Side-chain changes in a nanobody designed against FlgB

The target is the flagellar basal body rod protein FlgB from Paracoccaceae.

Target sequence: MFQSLDILRMAQAYATHAATRQQAIAQNVANADTPGYRARDAVPFSDYWQAVQRGDPDTQAMIRADATPVTMAPDGNTVSLEFEMMRGVEARQQHETALGIYSMTRDLMRAVIGR

Starting nanobody, numbered sequentially along the chain: QVQLVESGGGLVQAGGSLRLSCAASGRILRINAMGWYRQAPGKQRELVAAILSDGGAGYGDFVKGRFTISRGNAKNTVYLQMNSLSVEDTAVYYCAAIALGRGGPNPGDTKIGQYWGQGTQVTVSS

A model of the two together, with the target as the first chain:
């Protein structure tokens, strides 16, 4: 697996995408009471991955306001803390999946090196 | 527990094609990723292709567009379409999965695990 760079780049991109989601979630939670604030998330991973494969994506452009908010308060705020908790679980699972791909690859590398 | 069963291996002439299948079974809450590794005699096991549940697929550099990974209509199945095979593709091909399974009785006892199939032999004759 030392030469399987595209798959490792995908795992790294997936971890980066998960971390970006976690940052957006933290910002959403910090602004749960901010009038007019619109909850944000990363673009879908498939869109991000295609951009990575075409070149270096602008990670700052990955975060977008929700196109279809789950709620809206009278002051225009769209943060739902319950929904943000669900996003947090999904982002953590995404990050752990990326670590799993790296772990399986490193286990194979350790077996080779020990020879 | 999660079990992976590969099928579709066999003997094929160089330039030929094979389609490998892998089915995951057991107490599975979610399949987060599935993929294929291969190991030729005397060589290290190497990652061939992976596909994420969120979309996105990646390939080893040696694939060079010859192989395509895909998911079946049931999310617990993955395929590897292998075209333009050469003798250098001769190996045991292993299915692998990263899955969320039932780990215990409590809520939150679910845990992402890493699973391997037993492998299927692909032999490419010149």
């Amino acid at each position: 697996m030392f030469q399987s760079l595209d798959i490792l780049r995908m795992a790294q991109a997936y971890a980066t995408h998960a971390a970006t989601r976690q940052q957006a979630i933290a910002q959403n939670v910090a602004n749960a009471d901010t009038p007019g604030y619109r909850a944000r998330d990363a673009v879908p991973f498939s869109d991000y991955w295609q951009a990575v494969q075409r070149g270096d994506p602008d990670t700052q452009a990955m975060i977008r306001a929700d196109a279809t908010p789950v709620t809206m308060a009278p002051d225009g705020n769209t943060v739902s803390l319950e929904f943000e908790m669900m996003r947090g679980v999904e982002a953590r699972q995404q990050h752990e999946t990326a670590l799993g791909i790296y772990s399986m690859t490193r286990d194979l590398m350790r077996a080779v090196i020990g020879r | 527990q999660v079990q992976l069963v590969e099928s579709g291996g066999g003997l094929v002439q160089a330039g030929g094609s094979l389609r490998l299948s892998c089915a995951a079974s057991g107490r599975i809450l979610r399949i987060n990723a599935m993929g294929w590794y291969r190991q030729a005699p005397g060589k290290q096991r190497e990652l061939v292709a992976a596909i994420l549940s969120d979309g996105g697929a990646g390939y080893g550099d040696f694939v060079k567009g010859r192989f395509t990974i895909s998911r079946g209509n049931a999310k617990n199945t993955v395929y590897l379409q292998m075209n333009s095979l050469s003798v250098e593709d001769t190996a045991v091909y292993y299915c692998a999965a990263i899955a969320l399974g039932r780990g215990g009785p409590n809520p939150g006892d679910t845990k992402i695990g890493q699973y391997w199939g037993q492998g299927t032999q692909v032999t490419v004759s010149s």

Nothing here is measured experimentally; all structures and effects on binding are computational predictions.

The first design makes the change Ile98Thr in CDR3 of the starting nanobody, which serves as the template until a variant outranks it. Ile98 rests against Thr97, Gly100, Ile101 and Met104 on a target helix. The change is disfavored by the calculation and is dropped. No reliable binding arrangement emerges, possibly because the smaller, polar threonine covers this largely nonpolar patch poorly.

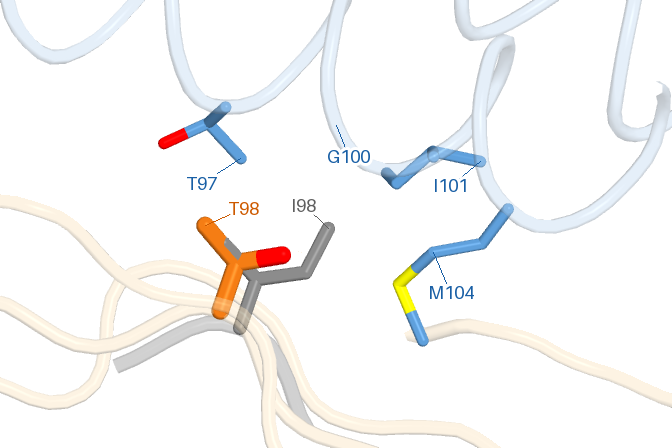
Ile98Thr beside target Thr97, Gly100, Ile101 and Met104, with the old side chain in gray, the new one in orange and target residues in blue. Throughout, dashed lines are the polar contacts of just the one model drawn; the description keeps to bonds found in a majority of the models.

The second design combines Leu52Trp and Gly55Ala in CDR2. Leu52 lies against target Met10, Tyr14 and Phe45, whereas Gly55 has no consistent partner. Computed binding goes down, and the template stands. The nanobody cannot be placed with confidence. Tryptophan may be too bulky for the site, or alanine may restrict the loop, but the two effects cannot be separated.

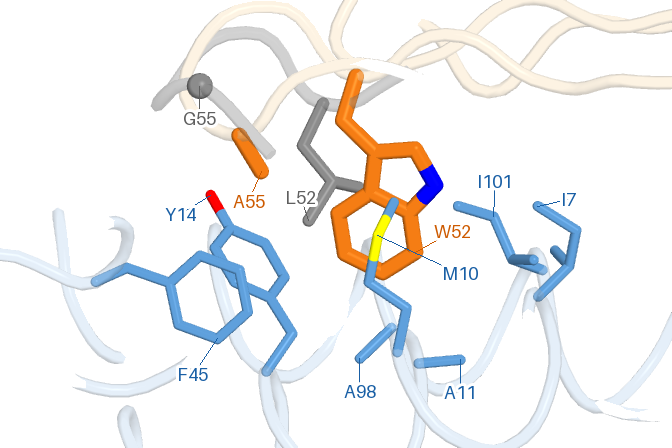
Leu52Trp and Gly55Ala, with target residues including Met10, Tyr14 and Phe45.

Gly56Ser in CDR2 is next paired with Leu100Phe in CDR3. Gly56 only grazes target Met10 and Trp49, as Leu100 does target Gln93. The design is level with the template by the score and is not adopted. The nanobody sits differently, with Phe100 against target Met10 and Ser56 just reaching target Met1, so the result says little about either change in the original orientation.

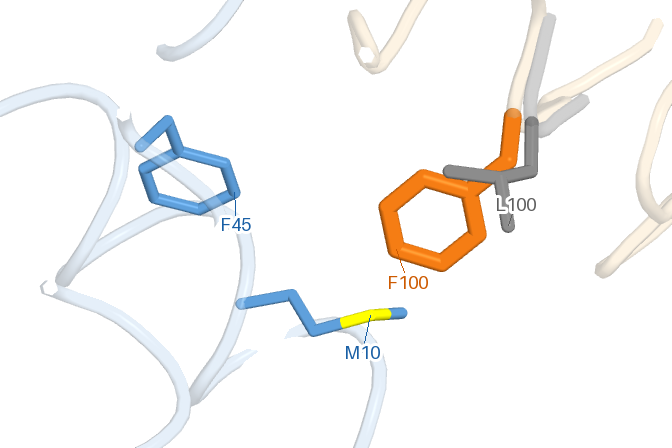
Leu100Phe near target Met10 and Phe45, with the old binder superimposed on the new pose.

Gly56Val alters the same glycine, at the edge of target Met10 and Trp49, on its own. The calculation favors this design, which becomes the template. Val56 nestles among target Met10, Phe45, Ser46 and Trp49. Meanwhile, binder Asp54 loses its hydrogen bond and packing with target Tyr14, and the backbone hydrogen bond from binder Ala57 to target Trp49 disappears. Burying a branched nonpolar side chain among methionine and aromatic rings probably outweighs these losses.

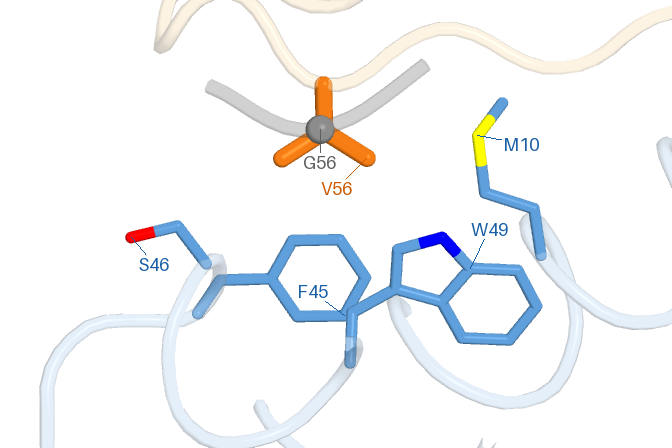
Gly56Val with target Met10, Phe45, Ser46 and Trp49.

Gly101Val replaces a CDR3 glycine that makes no lasting contact with FlgB. Computed binding is essentially unchanged, and the template keeps its glycine. The valine finds no regular partner either, consistent with a position outside the interface.

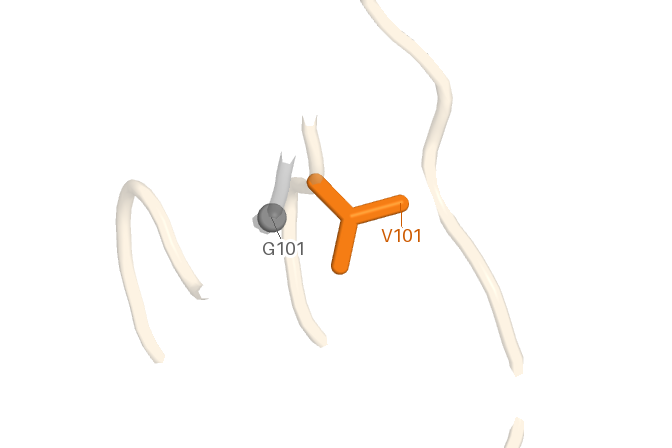
Gly101Val, with no target residue near enough to be drawn.

The following design carries Leu52Phe and Ile98Val. In the template, Leu52 meets target Met10, Tyr14 and Phe45, and Ile98 covers target Thr97, Gly100, Ile101 and Met104. The pair is far inferior by the score and is discarded. Phe52 no longer engages Phe45 and Val98 falls short of Met104, although their other partners remain. Both sites may need a particular shape as well as nonpolar character, but the drop cannot be assigned to either alone.

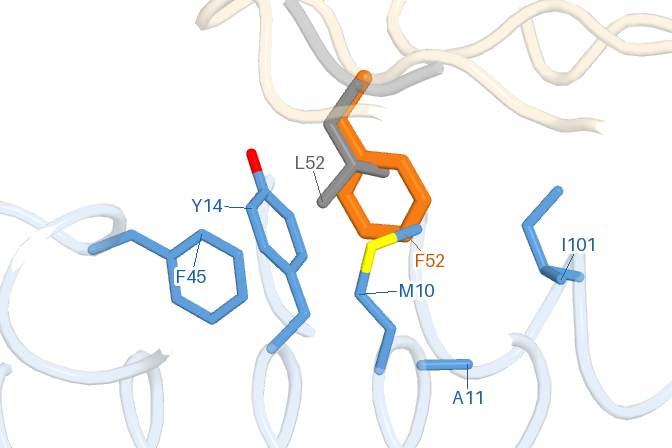
Leu52Phe among target Met10, Ala11, Tyr14, Phe45 and Ile101.

Asp54Glu and Gly58Ala are made together in CDR2. Asp54 now only brushes target Phe45 and Ser46, while Gly58 has marginal contact with target Asp6, Ile7 and Met10. Computed binding goes up, and both changes enter the template. Glu54 lies against target Tyr14 and forms hydrogen bonds to it and to target Gln94, while Ala58 settles onto Asp6, Ile7 and Met10. The longer acid plausibly regains the reach to Tyr14 and the added methyl may fill a small gap, though neither contribution is isolated.

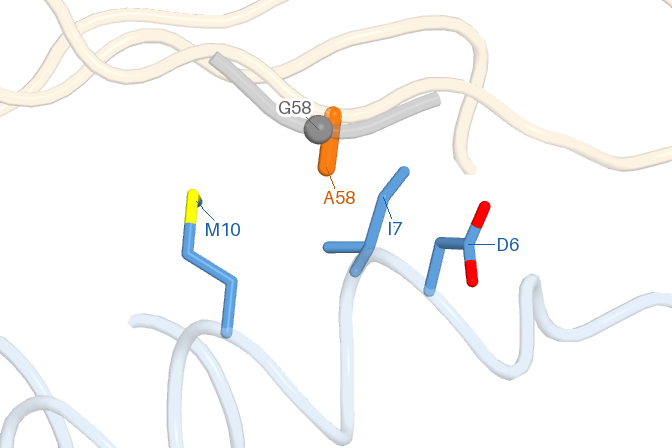
Gly58Ala beside target Asp6, Ile7 and Met10.

Gln114His changes a CDR3 residue that leans on target Met104. The calculation shows no clear preference, so glutamine stays. His114 retains Met104 and also reaches target Gly100, an extra contact that apparently adds little.

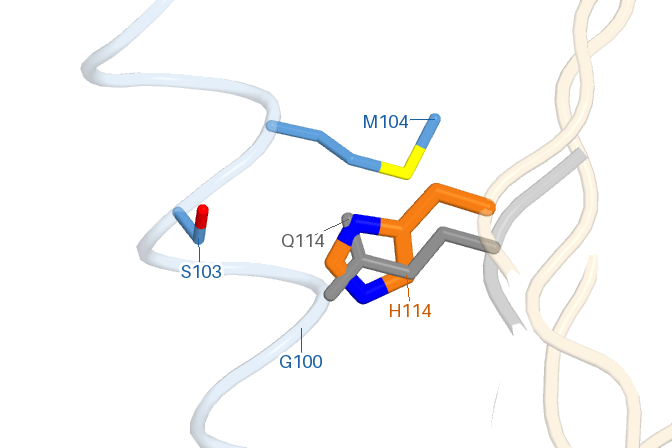
Gln114His with target Gly100, Ser103 and Met104.

Gly101Val is now made in the template carrying Glu54 and Ala58, where Gly101 still has no stable partner on FlgB. This design is superior by the score and becomes the template. Val101 makes no persistent target contact, so the contacts do not explain the gain. Valine might restrict the flexibility of CDR3, but its earlier neutral result means that any such benefit would depend on the surrounding sequence.

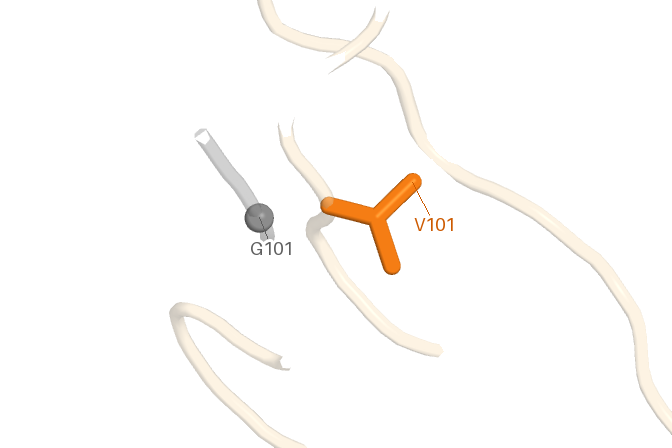
Gly101Val in the Glu54 and Ala58 background, with no target residue within drawing distance.

Ile112Glu replaces a CDR3 side chain lying across target Gln93 and Glu96. Computed binding falls, and isoleucine is retained. Glu112 gains a hydrogen bond to target Thr97 but presses against the like-charged Glu96, and binder Asn32 loses its own hydrogen bond to Thr97. Charge repulsion and the displaced bond are likely causes.

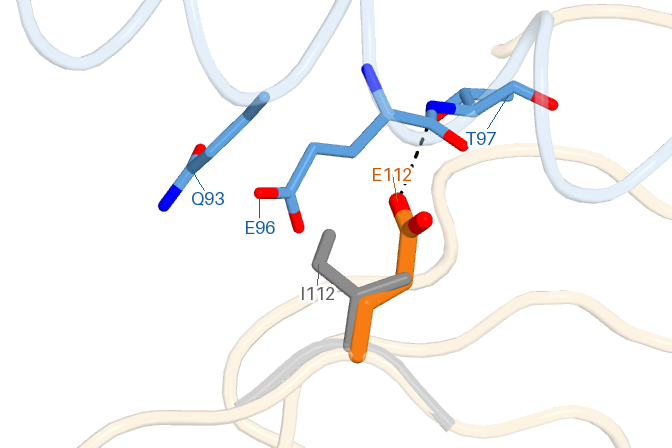
Ile112Glu beside target Gln93, Glu96 and Thr97.

Another design joins Asn32Ile in CDR1 with Glu54Asp in CDR2. Asn32 contacts target Thr97 and Glu54 contacts target Tyr14, each through both packing and a hydrogen bond. The calculation strongly disfavors the combination, and neither change is kept. The nanobody adopts another orientation, with Ile32 on target Ile7 and Met10, and Asp54 on target Gln3. The two hydrogen bonds may help to hold the binder in register, although their separate importance is unresolved.

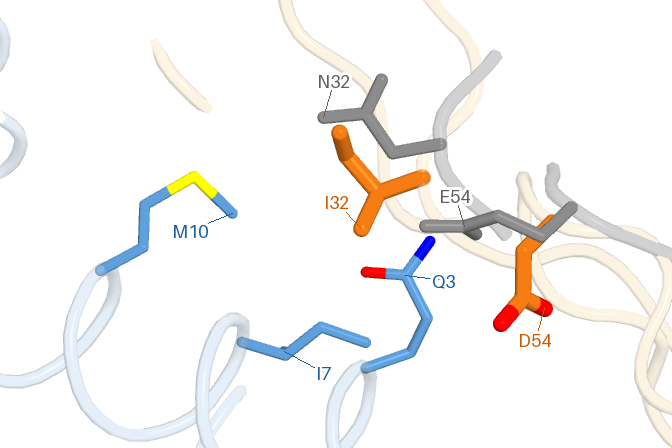
Asn32Ile and Glu54Asp near target Gln3, Ile7 and Met10, with the old binder overlaid on the new pose.

Ile98Phe and Ile112Pro both fall in CDR3, where Ile98 contacts target Thr97, Gly100, Ile101 and Met104, and Ile112 contacts target Gln93 and Glu96. By the score the design is inferior, leaving the template in place. Phe98 keeps the same partners, but Pro112 scarcely reaches Gln93 and Glu96. Binder Glu54 gains a hydrogen bond to target Gln94, yet framework Tyr37 and Leu47 come away from target Leu108, and Leu47 also from target Thr105. The larger ring or the constrained proline backbone may shift the framework away from the helix.

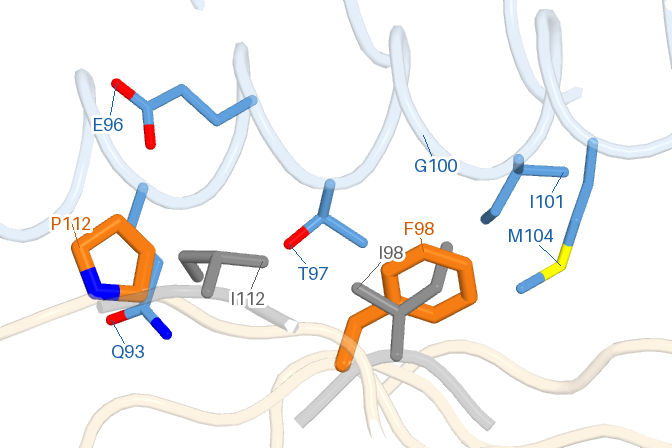
Ile98Phe and Ile112Pro along target Gln93, Glu96, Thr97, Gly100, Ile101 and Met104.

Tyr59Trp enlarges a CDR2 residue that only skims target Asp6 and Ile7. Computed binding goes down, so tyrosine remains. Trp59 has just a faint contact with Asp6. Elsewhere, binder Arg30 gains a hydrogen bond to target Gln93, while binder Leu47 loses target Leu108. The larger ring may disturb the seating of the framework without adding useful packing.

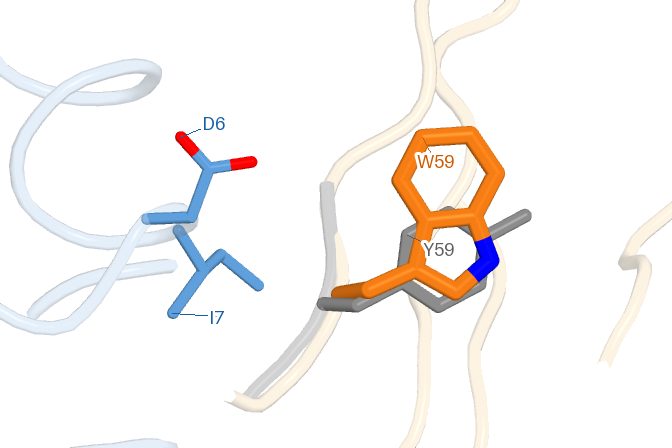
Tyr59Trp near target Asp6 and Ile7.

Ala33Asn in CDR1 is accompanied by Ala57Thr in CDR2. Both alanines touch the target lightly, Ala33 at Thr97 and Ile101, and Ala57 at Met10 and Trp49. This pair is disfavored by the calculation and set aside. Asn33 sits against Ile101, while Thr57 merely grazes Met10. Binder Arg30 and Tyr37 gain hydrogen bonds to target Gln93 and Thr105, respectively, but binder Leu47 parts from target Thr105 and Leu108. The new polar contacts seem not to repay the lost packing, and either change could be responsible.

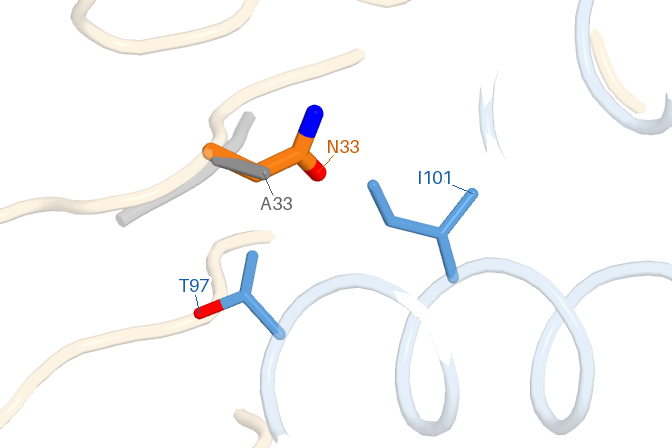
Ala33Asn beside target Thr97 and Ile101.

Ala96Phe places a ring at a CDR3 position that abuts target Met104. Computed binding holds roughly steady, and the change is not carried forward. Phe96 has the same partner as alanine, suggesting that the extra bulk is accommodated without being useful.

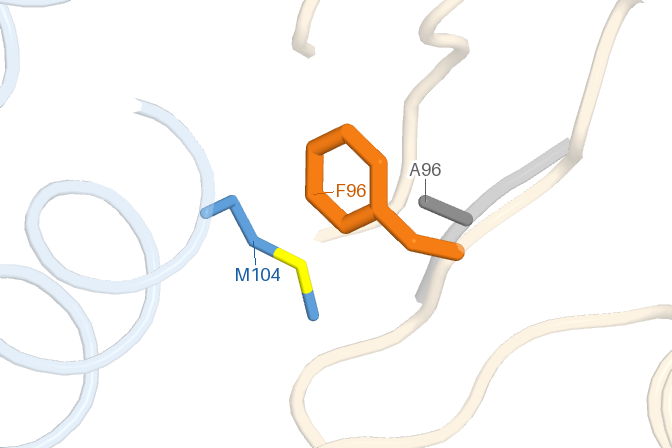
Ala96Phe next to target Met104.

Gln114Thr shortens another binder side chain resting on target Met104. The score does not distinguish this design from the template, which is retained. Thr114 still meets Met104, and this shared contact may be why glutamine, histidine and threonine perform alike.

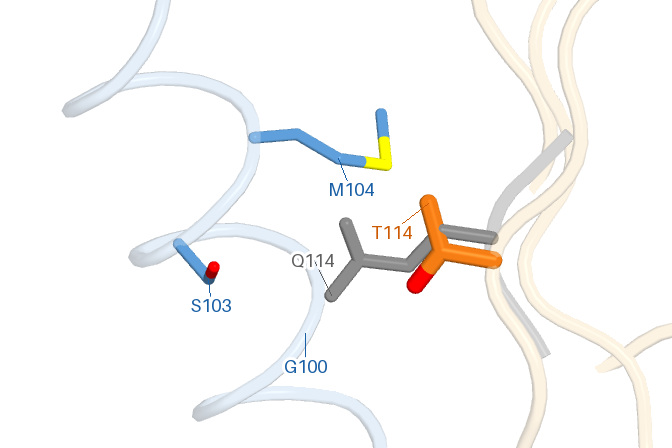
Gln114Thr with target Gly100, Ser103 and Met104.

Tyr59Leu removes the binder ring on the fringe of target Asp6 and Ile7. It is neither favored nor disfavored by the calculation, and the template stays. Leu59 remains in slight contact with both. Binder Leu47 gains a backbone hydrogen bond to target Ser4, and binder Lys64 forms a salt bridge with target Asp6, but binder Asp61 also brings its negative charge close to Asp6. These effects may roughly cancel.

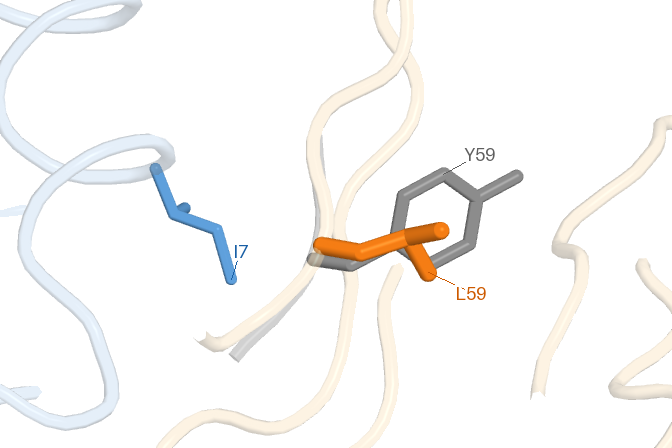
Tyr59Leu near target Ile7.

Ile112Leu moves the branch point of the binder side chain spanning target Gln93 and Glu96. Computed binding is about the same, so isoleucine is kept. Leu112 packs only against Glu96, which suggests that the Gln93 contact is dispensable when the residue remains nonpolar and similar in size.

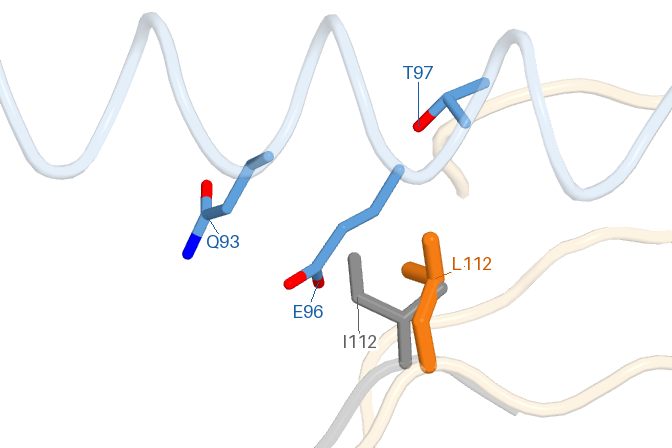
Ile112Leu beside target Gln93, Glu96 and Thr97.

The best design overall carries Asp54Glu, Gly56Val, Gly58Ala and Gly101Val. It is far superior to the starting nanobody by the score, and its interface is predicted with confidence.

Final sequence: QVQLVESGGGLVQAGGSLRLSCAASGRILRINAMGWYRQAPGKQRELVAAILSEGVAAYGDFVKGRFTISRGNAKNTVYLQMNSLSVEDTAVYYCAAIALVRGGPNPGDTKIGQYWGQGTQVTVSS

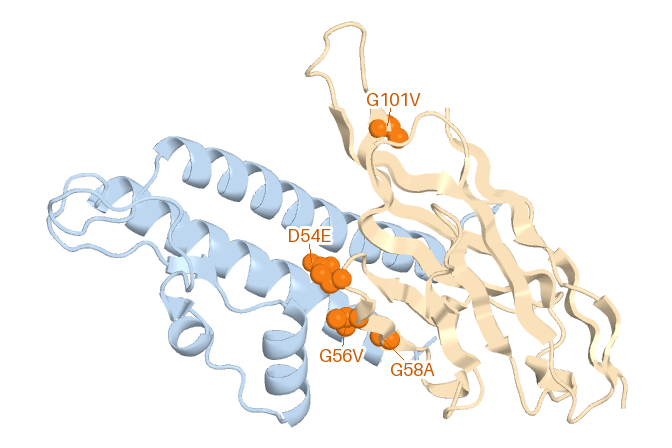
The whole final complex, with FlgB in pale blue, the nanobody in pale orange and the side chains that differ from the start as orange spheres.

The predictions favor a binder that fits closely over two largely nonpolar areas of FlgB. Around target Met10, Tyr14, Phe45 and Trp49, they favor moderate aliphatic side chains in CDR2, namely Leu52 and Val56. Alongside these, a small Ala58 and a Glu54 long enough to hydrogen-bond to Tyr14 are favored as a pair. Along the target helix from Gln93 to Leu108, the preferred binder has a branched, nonpolar Ile98, an Asn32 that hydrogen-bonds to target Thr97, and isoleucine or leucine at position 112. The framework extends this surface, with Trp116 on target Met104, Tyr37, Arg45 and Leu47 on target Leu108, and hydrogen bonds from Arg45 to the backbone of target Val112 and from Tyr94 to target Arg115.

Binder positions 96 and 114 tolerate the alternatives tried, and Val101 is favored only in the later background, without a steady contact. The predictions argue against an acid facing target Glu96, threonine at binder position 98 and tryptophan at binder position 59. Less directly, since the evidence comes from paired changes, they discourage aromatic rings at binder positions 52 and 98, proline at 112, and giving up the hydrogen bonds of Asn32 and Glu54. Computed binding also falls in each design that separates binder Leu47 from target Leu108 while adding hydrogen bonds elsewhere, so the predictions favor keeping that framework packing intact.